Scientist: What is the target, and where does the binder sit?

Colleague: It is an OsmC family peroxiredoxin from an Anaerolineales bacterium. A nanobody is modelled against its beta strands and a neighbouring helix, with CDR3 pairing along a strand's backbone.

Scientist: Here is the target: MGFIGQNTRGGTVQMGEIDGQPGIAPMEMLLLGLAGCTGVDVAHILRKKRAHLDDLEITVRAWRADQHPKVYVEIEIQYLLWGDLKPKDVEQAIQLSEEKYCSASAMLGKTAKIHSTYKILPPEERTQ

And the starting nanobody: QVQLVESGGGLVQAGGSLRLSCAASGRTSSIKYMGWFRQAPGKEREIVGAIYWEDGSTYYADSVRGRVTISRDYAQNTVYLQMNSLKPEDTAVYYCAASSALTVSRRGLPIQWDYWGQGTQVTVSS

Co-folded model of the target and the binder:
Amino acid sequence: MGFIGQNTRGGTVQMGEIDGQPGIAPMEMLLLGLAGCTGVDVAHILRKKRAHLDDLEITVRAWRADQHPKVYVEIEIQYLLWGDLKPKDVEQAIQLSEEKYCSASAMLGKTAKIHSTYKILPPEERTQ
Amino acid sequence: QVQLVESGGGLVQAGGSLRLSCAASGRTSSIKYMGWFRQAPGKEREIVGAIYWEDGSTYYADSVRGRVTISRDYAQNTVYLQMNSLKPEDTAVYYCAASSALTVSRRGLPIQWDYWGQGTQVTVSS
């Protein structure tokens, strides 16, 4: 069974499969929400530091408990950042997001161990 | 870490059937997708199909349309590829793969396949 989530601003998301069309599973939505929340924080903080961030990609991997309700018990976040960036600035941005600003991290962190890594990549041509 | 081990490959006559298996072990609770790929001699590796682990929904490449079925045994962490009406052009090394990472980016990205098996040879003779 699938669902369409929508807000009043015209945003939509398909949760699960509908009529042969794949969607995002509800538990995946929690992980994507975490990635989006911290991604916005990191980009915002780097902009305030006047860092030159060309692009940001976040991957999330998670492990669930063996017994129902099989909650997330461990979450790994990897930030891939393209730009001319100082590691210290990236580390501070991630730390501030995880410790102060990211509501999703705070919520999920009560039941899961969340750990983060990052990789700074040289600037490259963006496709948009 | 996730380890994938394929089995069930071999020699089969054209028109025949074969069932491949892939057992996953290790930290398997992170798996979101399992899939089958193949690489024929001198060609690029291509997807055959995939299954979403939680609900069992499947995808199949056009090149195998109607001739393959992917299924899973959730309790044993095993995915199967049933191939029917085999043709000589189905001859390839077949790989099992698993995807566990979700990606958020400013541009869309294809599914990242994090773990790969060693491959099993399927040979279809005329």

Colleague: Numbering runs sequentially along each chain, without an antibody scheme. However plausible, the structures and binding effects are all computed, not measured.

Scientist: Binder S57 grazes target E17, and S105 rests against target E57. I only have budget for improvements. Does S57R/S105A, meaning S57->R/S105->A, qualify?

Colleague: It doesn't; predicted binding is flat, so the starting design remains our reference. The arginine lies against target E17 and P22, and alanine keeps the E57 contact, suggesting the hydroxyl is dispensable.

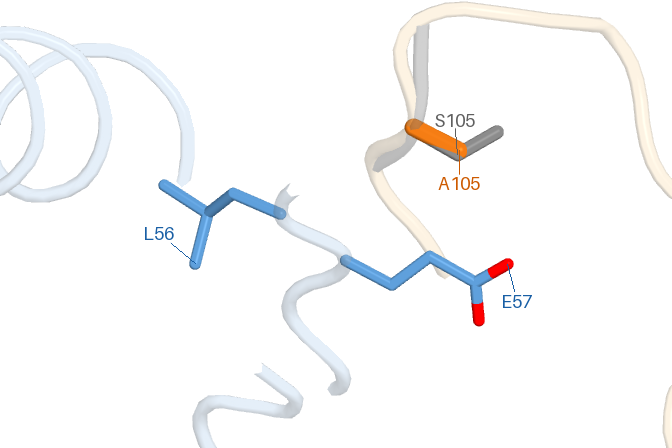
S105->A, with the old side chain gray, the new one orange, and target L56 and E57 blue. The close-ups each come from a single predicted structure, whose polar contacts are dashed; a bond that most other predictions lack is treated as absent in the text.

Scientist: Binder R27 lies against target W63 and pairs with E74, while R106 skims target D54, D55 and L56. Would ordering R27->H/R106->S give me a better binder?

Colleague: No, a far worse one is predicted, with no reliable placement on the target. Removing positive charges near acidic residues may be responsible, but neither substitution is isolated.

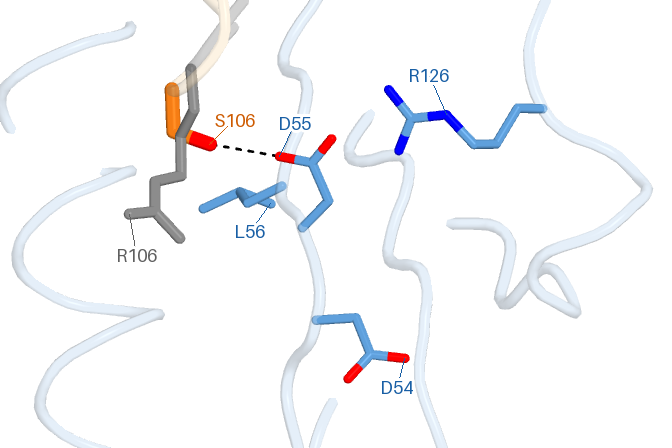
R106->S beside target D54, D55, L56 and R126.

Scientist: Binder S30 touches target W63; R107 forms a salt bridge with target D55 and touches T127. True or false: S30->L/R107->V would cost binding.

Colleague: True, the predicted loss is large, and no dependable complex emerges. The missing salt bridge or crowding by leucine could explain it.

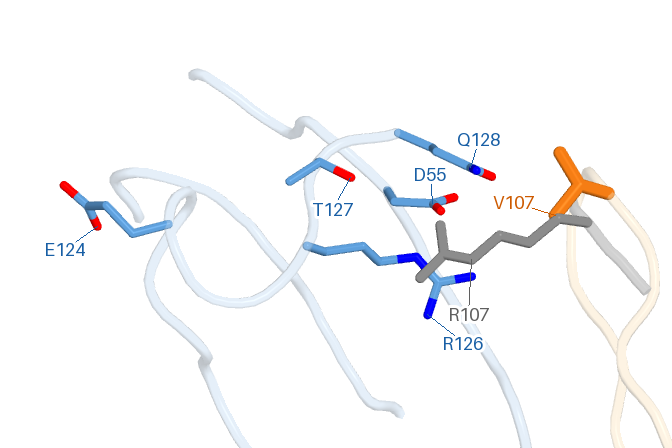
R107->V near target D55, R126 and T127.

Scientist: Binder A101 contacts target R61, and Q112 hydrogen-bonds to target E57. Does A101->I/Q112->I earn a place in my budget?

Colleague: It does; predicted binding rises sharply, and this mutant becomes the reference. I101 spans target T59 and R61, while I112 makes no lasting contact and binder T103 loosens its packing. Fuller coverage of the strand by a branched hydrophobic side chain seems the likeliest reason, though the substitutions come together.

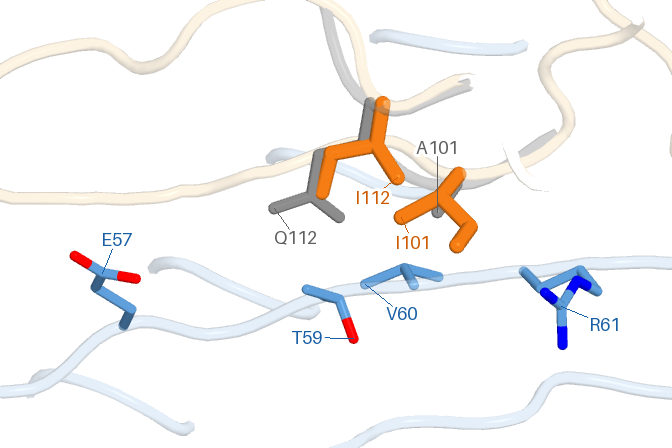
A101->I/Q112->I with target E57, T59, V60 and R61.

Scientist: Binder Y52 hydrogen-bonds to target E28, and T103 now only brushes target L32, I58 and T59. Would Y52->N/T103->Y be a better binder to order?

Colleague: No, it is predicted to be worse. Y103 packs against target E57 and T59 and hydrogen-bonds to E57, but N52 loses touch with the target, and binder L109 leaves E57. Those losses may outweigh the gains.

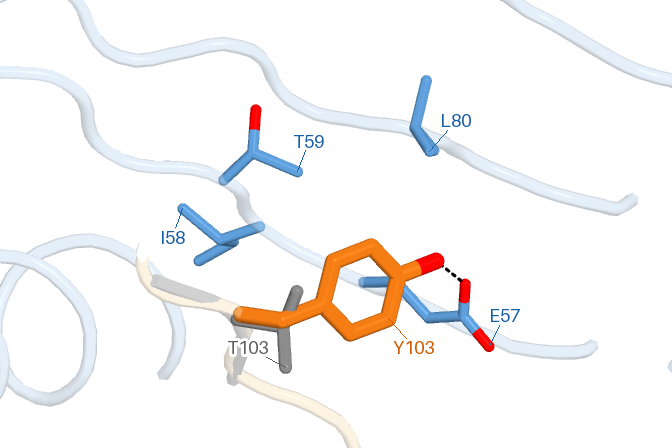
T103->Y with target E57, I58, T59 and L80.

Scientist: Binder Y52 has that bond to target E28, and E54 pairs with target R64. True or false: Y52->H/E54->S would sacrifice binding.

Colleague: False; predicted binding is retained, and the reference stays. Histidine preserves the hydrogen bond, while serine merely grazes target A25. The salt bridge appears to add little.

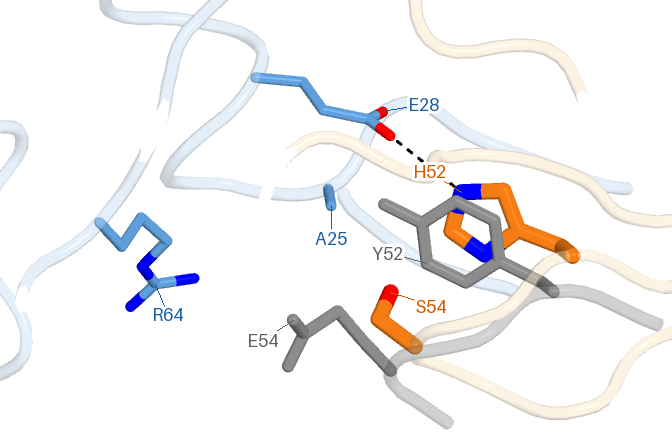
Y52->H/E54->S near target A25, E28 and R64.

Scientist: Binder S29 hydrogen-bonds to the backbone of target R64, and R106 skims target D54 through L56. Is S29->N/R106->I worth paying for?

Colleague: No; computed binding falls steeply. N29 keeps the bond and reaches target W63, and I106 meets target D55. Binder R27 and Y52 lose hydrogen bonds, although binder Y33 gains one. Both mutants lacking R106 fare badly, so its charge may matter despite its light contact.

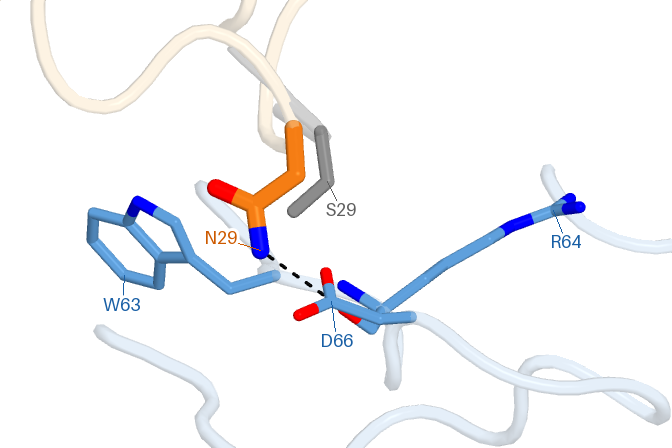
S29->N beside target W63, R64 and D66.

Scientist: Binder K32 hardly reaches target E28 and Y72, and T103 still brushes target L32, I58 and T59. Would ordering K32->F/T103->R improve on what I have?

Colleague: Yes, it is a better predicted binder and our new reference. F32 settles against target E28 and L31, R103 forms a salt bridge with target E57, and binder Y74 bonds to target K70, though binder Y52 loses its hydrogen bond. Added packing and charge pairing could both contribute.

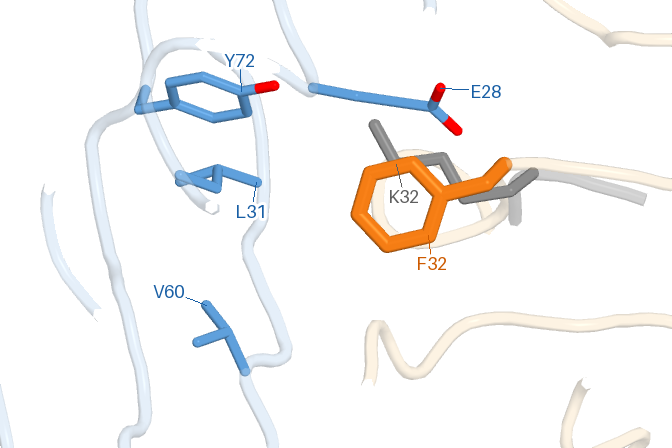
K32->F with target E28, L31, V60 and Y72.

Scientist: Binder F32 now contacts target E28 and L31, and Y52 leans on target A25 and E28. True or false: F32->L/Y52->G would weaken binding.

Colleague: False; modelled binding holds about level, leaving the reference unchanged. The leucine just grazes target E28 and the glycine makes no stable contact, while binder R27 and S100 regain contacts. Neither aromatic ring seems essential.

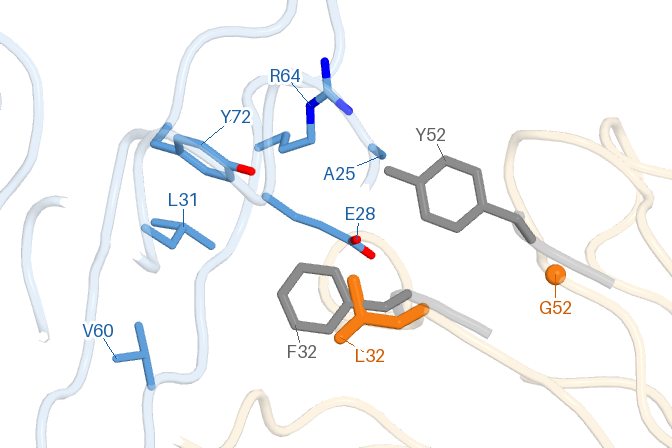
F32->L/Y52->G near target A25, E28 and L31.

Scientist: Binder S29 touches target R64 and bonds to its backbone; S105 touches target E57. Does S29->R/S105->T qualify for my budget?

Colleague: It doesn't; expected binding goes down. R29 trades the backbone bond for a salt bridge with target D66, while threonine keeps the E57 contact. With asparagine also appearing in a poorer mutant, position 29 may prefer a small side chain.

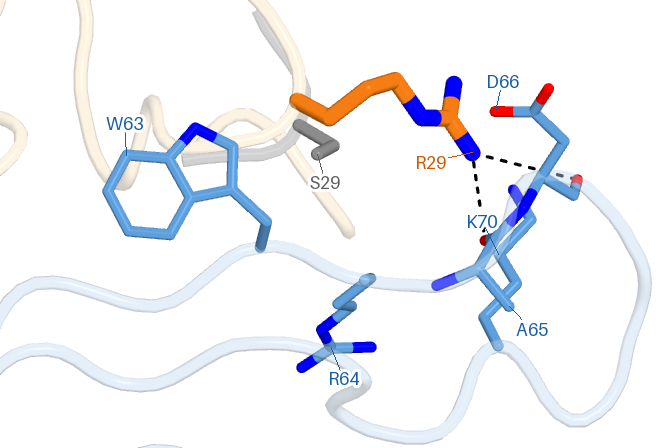
S29->R with target W63, R64, D66 and K70.

Scientist: Binder S57 grazes target E17. L102 nestles against target E28, L31 and L32, pairing backbones with V60. Would S57->R/L102->N buy me a better binder?

Colleague: No, the prediction is far worse. R57 touches target E17. N102 keeps the backbone pairing and hydrogen-bonds to target E28, but abandons both leucines. Since S57->R appears in an earlier neutral mutant, lost hydrophobic packing is the likelier cause.

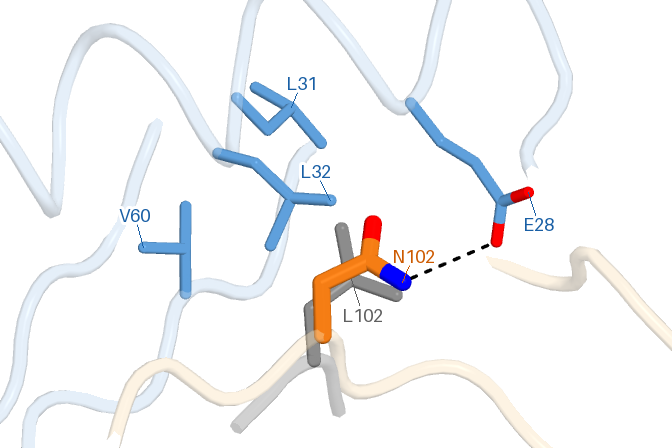
L102->N among target E28, L31, L32 and V60.

Scientist: Binder L102 has those same contacts, and R27 engages target W63 and E74. True or false: R27->F/L102->F would give up some binding.

Colleague: True, predicted binding drops. F27 disengages, and binder S29 loses its hold on target R64. F102 keeps the backbone pairing and contacts target I24, E28 and L32, so the disturbed CDR1 may be more to blame.

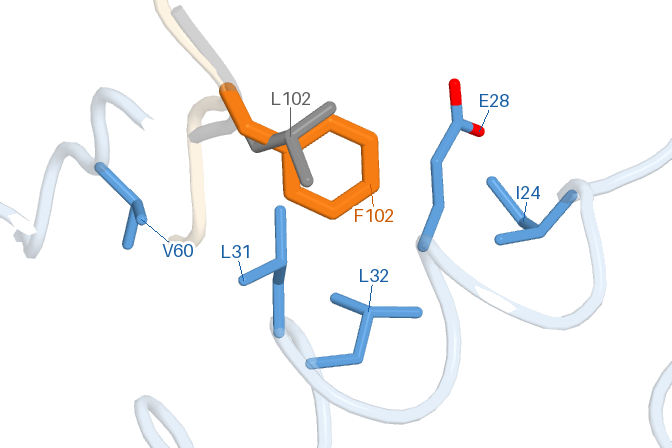
L102->F among target I24, E28, L31, L32 and V60.

Scientist: Take binder L102 again, against target E28, L31 and L32, plus G108, which has no lasting target contact. Does L102->Y/G108->P merit the expense?

Colleague: It does; predicted binding goes up, making this the reference. Y102 keeps the backbone pairing, packs against target E28 and L31, and hydrogen-bonds to E28, while binder F32 loses its packing. Tyrosine may suit this partly polar, partly hydrophobic patch. Proline makes no stable contact but could stiffen the loop, so either might be responsible.

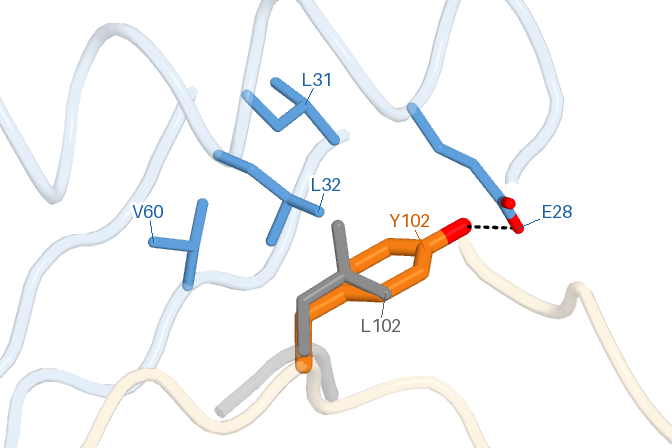
L102->Y among target E28, L31, L32 and V60.

Scientist: Binder S30 touches target R61 and W63, and R103 pairs with target E57. Would ordering S30->A/R103->G get me something better?

Colleague: No, a worse binder is expected. Alanine keeps both contacts, but glycine gives up the salt bridge, and binder R107 loses its own with target D55. Lost charge pairing, perhaps with a floppier loop, is the likely reason.

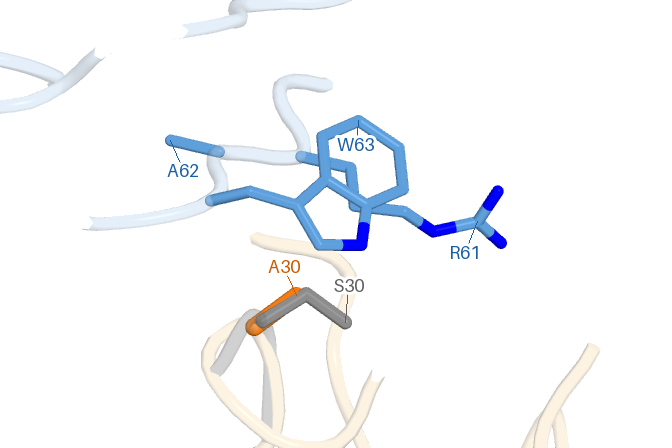
S30->A beside target R61, A62 and W63.

Scientist: Binder R103 still pairs with target E57, and Y115 skims target R61. True or false: R103->D/Y115->W would cost binding.

Colleague: True, and the predicted cost is large, with no trustworthy pose to inspect. Aspartate probably repels target E57, though tryptophan's bulk could contribute.

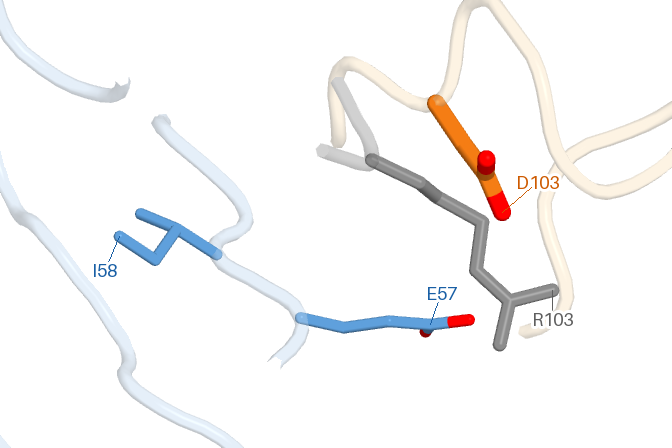
R103->D near target E57 and I58.

Scientist: Which design comes out best overall?

Colleague: The one carrying K32->F/A101->I/L102->Y/T103->R/G108->P/Q112->I. Its interface is confidently modelled, and it is predicted to bind far better than the start.

Its sequence is: QVQLVESGGGLVQAGGSLRLSCAASGRTSSIFYMGWFRQAPGKEREIVGAIYWEDGSTYYADSVRGRVTISRDYAQNTVYLQMNSLKPEDTAVYYCAASSIYRVSRRPLPIIWDYWGQGTQVTVSS

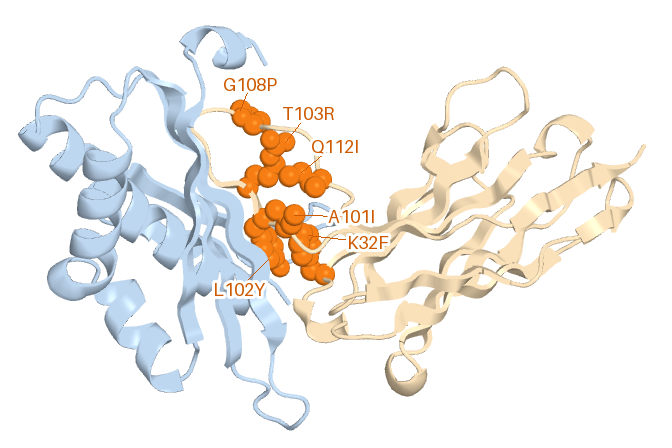
The whole final complex, with the target pale blue, the binder pale orange and side chains that differ from the start as orange spheres.

Scientist: So what does this target want from a binder?

Colleague: The predictions favor a CDR3 whose positions 102 and 104 pair backbones with target V60 and I58. Around that, they favor isoleucine at binder 101, a large side chain such as tyrosine at 102, and arginines at 103, 106 and 107 near the target's acidic D54, D55 and E57. In CDR1, they favor keeping R27 against target W63 and E74, and a small hydrogen-bonding serine at 29. Binder positions 32, 52, 54 and 57 look more forgiving.

Because the substitutions come in pairs, these preferences are inferences. They argue against removing those arginines, placing an acid at binder 103, putting a small polar residue at 102, or enlarging 29.